# Shaping a minibinder for the methyltransferase RsmD

How does a small helical protein hold on to a surface where acids, bases and greasy side chains lie close together? Charged groups give up favorable contact with water when they enter an interface, so each needs a suitable partner. That is the problem posed by this site on RsmD, a 16S rRNA (guanine(966)-N(2))-methyltransferase from Eubacteriales.

Target sequence: MRVISGSARNRKLKVPAGQLVRPTSDRVKEALFNIISTRVEGSYILDLFAGSGSIGIEALSRGADKAVFIESNHRHASIIEENLKTCGFDLDVRLIRTKVSDGLRILYAEGVAFDLIFLDPPYMKDSVVATLADISRYHLLKENGLVIVESSKRDSMPQIVEDLQLLRVEKYGDTTLSFYGKLKYRSDY

Starting binder, 94 residues: MMTKEEIKEQAEKKAKELEFLLKIAEELLKKAPGDEEAKYAIRRAKSLLRDVEEKKARGRPIIKEYLQDIEAAYERLGEVIEELERKEEEKKKQ

Predicted complex (target, then binder):
């Protein structure tokens, strides 16, 4: 696993061992960032995926202004910290060591919102619905922001959760990327 | 099509306007401390104002989407101020 582009290009990222976390493939990460390329510079990023922090770190390397990581697993959080240090991202980052639901509440209490939110629910479809609902209820997504959900091709994704609407689906082998945005007054904007 | 400098200038101007509304909203909230929508709008405005100051201090670019965030927060605080003023008027009638 490596940083593909930007200021930390080619830096190698430590990845967690074991079955609990699967790193996003370099192919999927490259495809994702090709789709969102114009949205990254100056953006605020929320990475709800853990493991290596690969997605949030790639965004920082490509010019994102800030990234927040939520990770409750102690070993995974330590790996994220190591990778951030290896890439030189000390000042523009925050690691919240809680489960996702608690971390989202903390952010709500602070009044922050994000341009891009990354979500990989490793084991449960109901976690996607609950997390999207919290993102909506806590106003964590900016008006023109995107939530990107990485899932198995076997998982079904909701069409609408609260004010978030499924806008785009991309498939890459066994991996699906689902893109959510806020409901618009008229869909032909 | 705004340039980067035009976006920066507009964002700084709008941030000053937002700060003015924020002060009004904070004073009104003291009289209606249970209004959760007003509390959130105030926290959001404060977060945006802190971010503007940080971007200035660090020489960070302000993108068009961030200007839109400031504008939206300004509009929301205006609505919140009107709502808080209505609640104060209702309390005076009782």
């Amino acid at each position: 696993m490596r940083v593909i582009s930007g200021s930390a290009r080619n830096r190698k990222l430590k990845v967690p061992a074991g079955q609990l976390v699967r790193p996003t493939s370099d192919r999927v990460k490259e495809a994702l960032f090709n789709i969102i390329s114009t949205r990254v510079e100056g953006s605020y990023i929320l990475d709800l995926f853990a493991g290596s922090g690969s997605i949030g770190i790639e965004a920082l390397s490509r010019g994102a202004d800030k990234a927040v990581f939520i990770e409750s697993n102690h070993r995974h959080a330590s790996i994220i910290e190591e990778n951030l240090k290896t890439c030189g991202f000390d000042l523009d980052v925050r690691l919240i060591r809680t489960k996702v639901s608690d971390g989202l509440r903390i952010l709500y209490a602070e009044g922050v919102a994000f341009d891009l939110i990354f979500l990989d629910p490793p084991y449960m479809k109901d976690s996607v619905v609950a997390t999207l609902a919290d993102i909506s209820r806590y106003h964590l997504l900016k008006e023109n922001g995107l939530v990107i959900v990485e899932s198995s091709k076997r998982d079904s994704m909701p069409q609408i959760v609260e004010d978030l609407q499924l806008l785009r689906v991309e498939k890459y082998g066994d991996t699906t990327l689902s893109f959510y945005g806020k409901l618009k007054y008229r869909s032909d904007y | 099509m705004m340039t980067k400098e035009e976006i920066k200038e507009q964002a700084e101007k709008k941030a000053k306007e937002l700060e003015f509304l924020l002060k009004i909203a904070e004073e009104l909230l003291k009289k209606a401390p249970g209004d959760e929508e007003a509390k959130y709008a105030i926290r959001r405005a404060k977060s945006l104002l802190r971010d503007v100051e940080e971007k200035k201090a660090r020489g960070r670019p302000i993108i068009k989407e961030y200007l839109q965030d400031i504008e939206a927060a300004y509009e929301r605080l205006g609505e919140v101020i009107e709502e808080l003023e209505r609640k104060e008027e209702e309390k005076k009638k009782q």

All structures and outcomes here are computed, and none has been confirmed by experiment. Each trial makes one or more swaps in the reference, the best design so far, and is judged against it.

## The charged positions

Trial 1 makes D51S in helix 2. The binder's D51 packs against and hydrogen-bonds to target Y44, and forms a salt bridge with target K66. This swap is predicted to strongly disfavor binding. Serine keeps the hydrogen bond but loses the packing and the salt bridge, and added contact between binder S47 and target G111 does not compensate. A hydrogen bond alone appears insufficient here.

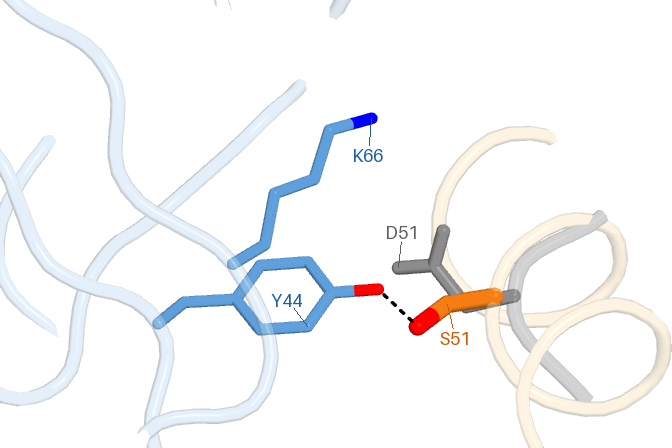
D51S beside target Y44 and K66, with the old side chain gray, the new one orange and target residues blue. Throughout, dashed lines are the polar contacts of just the one model drawn; the discussion ignores those that don't recur across predictions.

Trial 2 makes D69Y in helix 3, where the aspartate lies against target K142 and pairs with its charge. The variant, modelled with the target, is seemingly a much weaker binder. No reliable bound arrangement emerges. Losing the lysine's partner is a plausible cause, though the ring's bulk could also matter.

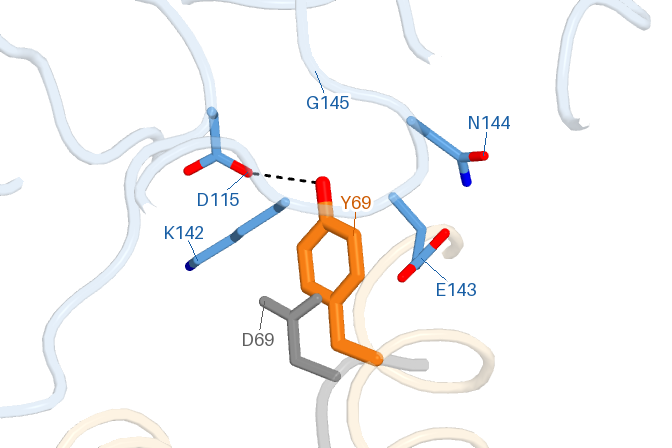
D69Y near target D115, K142, E143, N144 and G145.

Trial 3 combines E54D+R58G+R60E. Binder E54 pairs with target K66, binder R58 touches target L91 and pairs with D92, and R60, in the binder's loop, bridges target D65 and D92. Once these swaps are made, the predicted grip is far looser, and the binder's placement is uncertain. Shortening an acid, removing a base and reversing a charge could each hurt, and their effects cannot be separated.

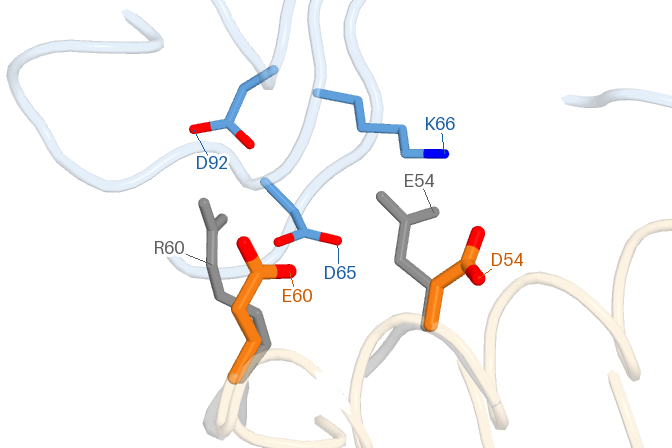
E54D and R60E, laid onto the reference's pose, with target D65, K66 and D92.

## The facing stretches of helices 2 and 3

Trial 4 makes Y66F in helix 3, where the tyrosine only grazes target Y44 and K142. The swap is predicted to favor binding, and it joins the reference. Phenylalanine still just brushes target Y44. Shedding the hydroxyl may spare a polar group the cost of leaving water, but the contacts offer no clear explanation.

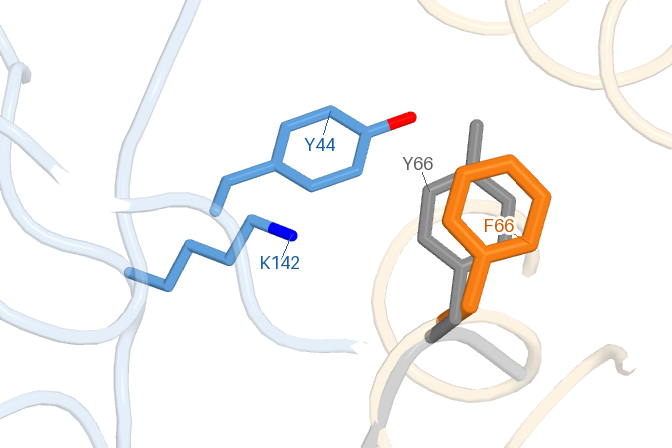
Y66F with target Y44 and K142.

Trial 5 makes R58I. In the current reference, this arginine rests on target L91, hydrogen-bonds to its backbone and pairs with target D92. The modelled variant is seemingly a weaker binder. Isoleucine makes no lasting contact, and binder R60 engaging target D65 more closely does not make up for it. Despite the nearby leucine, the position probably needs arginine's reach and charged tip.

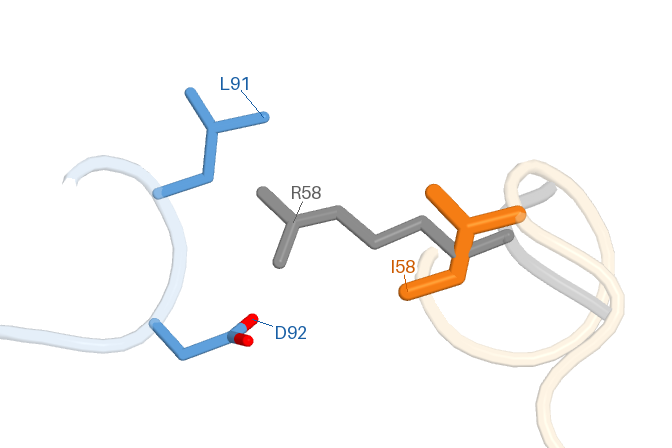
R58I with target L91 and D92.

Trial 6 makes Q68Y, replacing a glutamine that skims target N144. With this swap, the binder is expected to grip about as tightly as the reference, which stays unchanged. Tyrosine also only skims N144, suggesting that the position is too peripheral for a larger side chain to help.

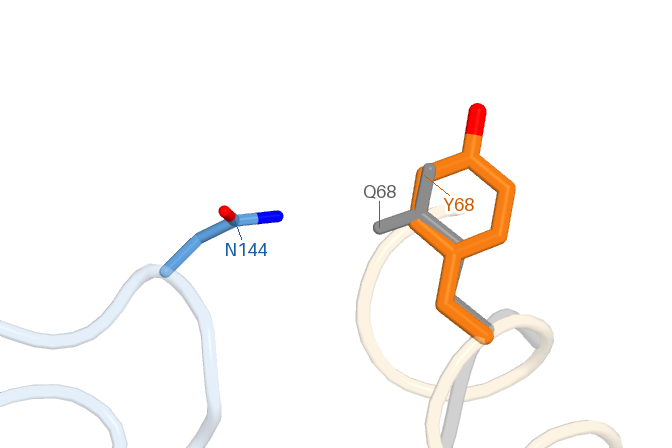
Q68Y with target N144.

Trial 7 makes D51W, revisiting the aspartate that engages target Y44 and K66. The swap is predicted to disfavor binding by a wide margin. Tryptophan lies against target Y44 and V112, but the aspartate's hydrogen bond and salt bridge are gone, as is binder R44's hydrogen bond to the target G111 backbone. Both serine and tryptophan leave target K66 without this partner, which points to the negative charge as important.

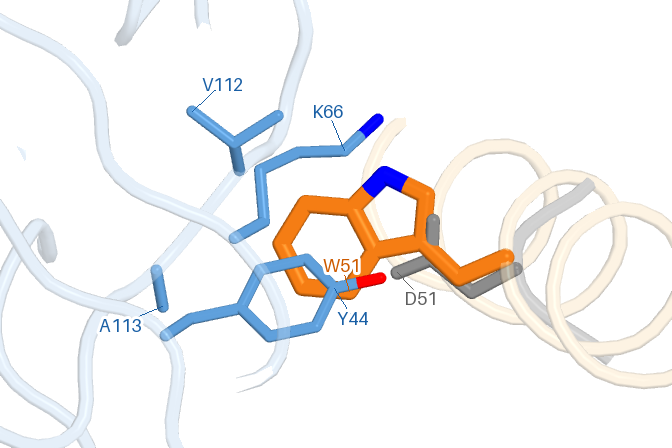
D51W among target Y44, K66, V112 and A113.

## Along helix 2 and into the loop

Trial 8 combines Y40A+K55P+R60N. Binder Y40 leans on target Y108 and H139, K55 pairs with target D65, and R60 pairs with target D65 and D92. In the model, this variant is seemingly a far weaker binder, with no dependable docking position. It loses a ring and two positive charges, and proline may distort helix 2, so no one swap can be blamed.

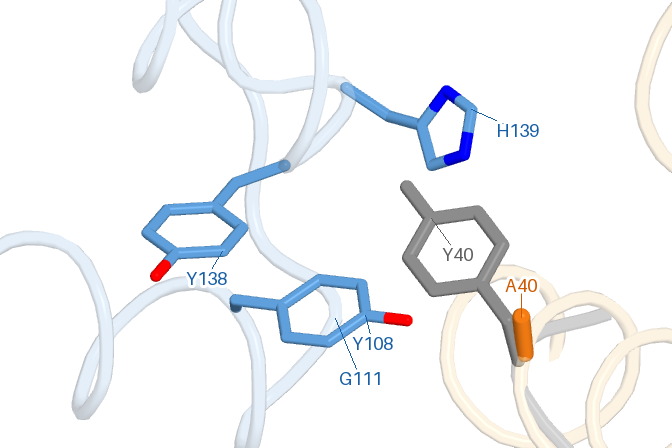
Y40A, laid onto the reference's pose, with target Y108, G111, Y138 and H139.

Trial 9 combines S47G+E54M+I63E. Binder S47 and I63 sit against target G111 and G42, respectively. Binder E54 pairs with target K66 but also lies near the like-charged D92. Once these swaps are made, the computed grip is much looser, and no convincing complex forms. Glycine may destabilize the helix, methionine cannot form a salt bridge, and the new glutamate may be repelled by target E41. Any of these could contribute.

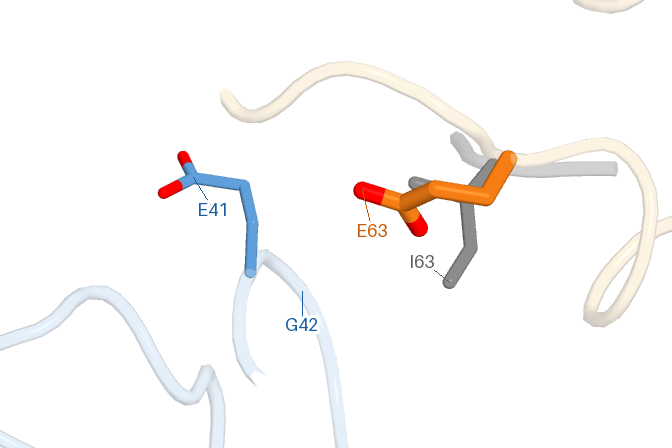
I63E with target E41 and G42.

Trial 10 makes R60K at the loop position that bridges target D65 and D92. The swap is predicted to favor binding and is carried forward alongside Y66F. Lysine keeps both salt bridges, while binder R58 loses its hydrogen bond to the target L91 backbone. Keeping the charge probably preserves the pairing, but these contacts do not account for the gain.

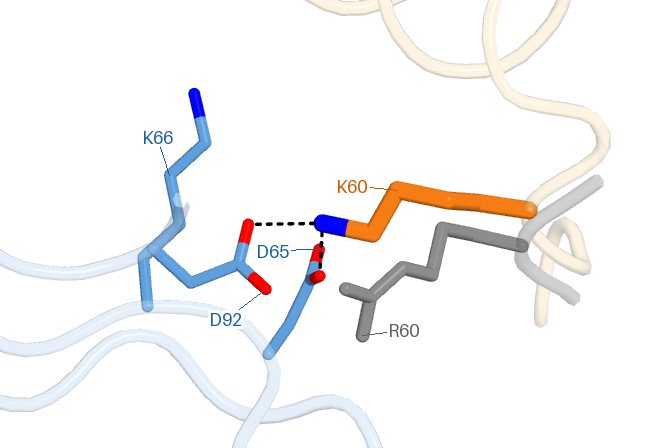
R60K with target D65, K66 and D92.

Trial 11 combines R44E+K55R+F66R. Binder R44 hydrogen-bonds to the target G111 backbone, close to the like-charged K142. Binder K55 pairs with target D65, and F66 brushes target Y44. The modelled variant is seemingly a much weaker binder.

Binder E44 hardly reaches target G111, while R55 keeps its salt bridge. Binder R66 packs against target Y44, hydrogen-bonds to the G42 backbone and pairs with D115, but sits near the positive K142. Glutamate cannot donate a hydrogen bond to a backbone carbonyl, which may explain part of the loss, though no swap is isolated. New contacts evidently do not guarantee a better prediction.

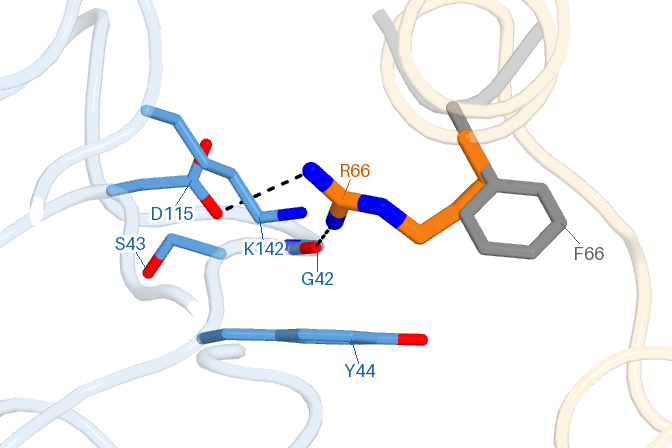
F66R among target G42, S43, Y44, D115 and K142.

Trial 12 makes S47Y, where the serine now lightly touches target E110, G111 and V112. With this swap, the predicted grip is about the same, so the reference stands. Tyrosine settles against target Y44, G111 and V112, and binder K55 gains a hydrogen bond to target Y44. There seems to be room for a ring, though why the added contact brings no benefit is unclear.

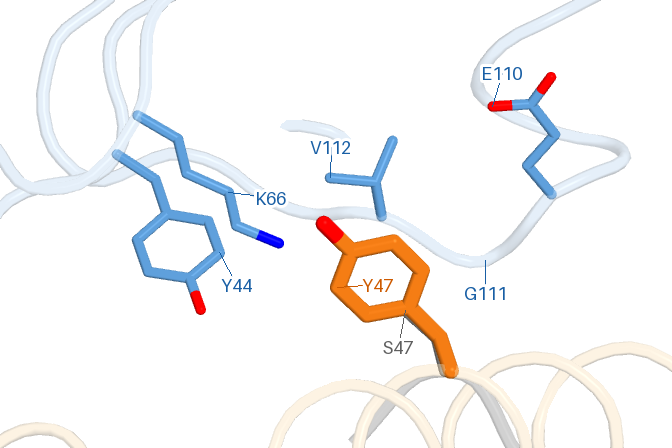
S47Y with target Y44, K66, E110, G111 and V112.

## The loop and its neighboring helices

Trial 13 combines I63F+E65R+E85K. Binder I63 rests on target G42, while E65 and E85, in helix 3, have no consistent contact with the target. Together, the swaps are predicted to favor binding, and all three enter the reference.

Binder F63 spreads across target E41 and G42. Binder R65 also touches target G42, hydrogen-bonds to the E41 backbone and forms a salt bridge with D115. Binder K85 still has no stable contact. Broader packing and a new charge pair are plausible reasons for the gain, but the credit belongs to the set.

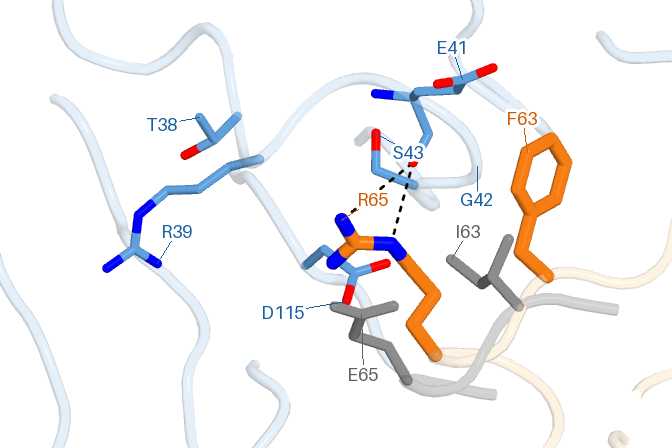
E65R and I63F with target T38, R39, E41, G42, S43 and D115.

Trial 14 makes K60R, reversing an earlier swap. The lysine now pairs with target D65 and D92 and hydrogen-bonds to the D65 backbone. The modelled variant is seemingly no different as a binder, so K60 stays. Arginine keeps the same contacts, while binder R65 trades packing on target G42 for a hydrogen bond to the R39 backbone. Lysine's earlier advantage may therefore depend on the surrounding sequence.

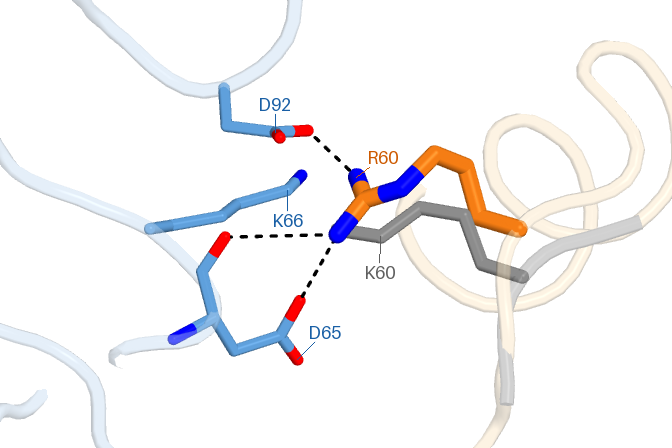
K60R with target D65, K66 and D92.

Trial 15 combines R43L+E54P+R58V. Binder R43 lies against target A109 and hydrogen-bonds to the Y108 and A109 backbone. Binder E54 pairs with target K66, and R58 engages target L91 and D92. Once these swaps are made, the expected grip is far looser, with no trustworthy bound position. All three new side chains are nonpolar, and proline may bend the helix. Trial 5 suggests that losing R58 accounts for some of the decline.

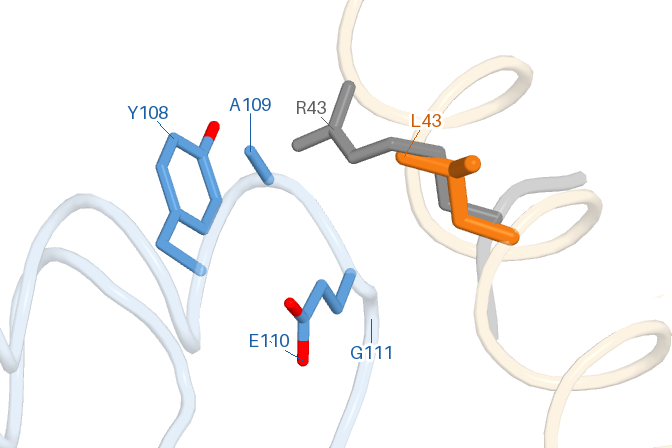
R43L with target Y108, A109, E110 and G111.

## What the target wants

The best design is that of trial 13, carrying R60K+I63F+E65R+Y66F+E85K. It is predicted to bind far better than the starting binder, and its interface is modelled with confidence.

Final sequence: MMTKEEIKEQAEKKAKELEFLLKIAEELLKKAPGDEEAKYAIRRAKSLLRDVEEKKARGKPIFKRFLQDIEAAYERLGEVIEELKRKEEEKKKQ

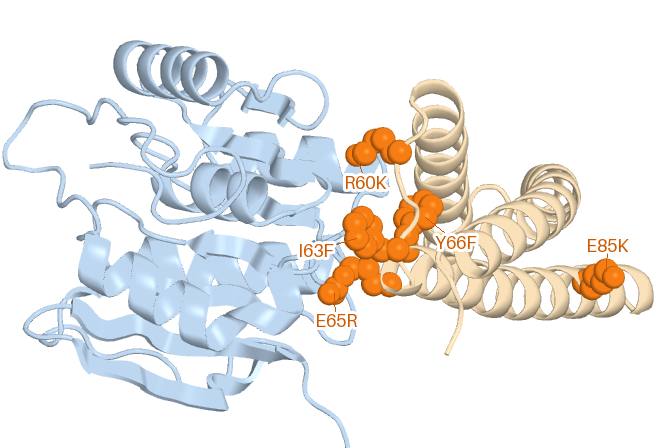
The final complex, with the target pale blue, the binder pale orange and the side chains that differ from the start as orange spheres.

The predictions favor matching this site charge for charge. Single swaps support an aspartate at binder position 51 for target Y44 and K66, an aspartate at 69 for target K142, and an arginine at 58 for target L91 and D92. At binder position 60, either lysine or arginine serves target D65 and D92.

Other positions are supported by modelled contacts and combined swaps. Binder E54, K55 and R65 supply complementary charges for target K66, D65 and D115, respectively. Binder R43, R44 and the untested R50 donate hydrogen bonds to the target backbone from Y108 to G111. Aromatic rings suit binder position 40, against target Y108 and H139, and position 63, over target E41 and G42.

At the edge of the interface, the predictions prefer phenylalanine to tyrosine at binder position 66, and are indifferent to tyrosine at 47 or 68. They disfavor trading a paired charge for a neutral side chain, even one that packs, and they disfavor combinations that strip away several contacts while putting proline or glycine into helix 2.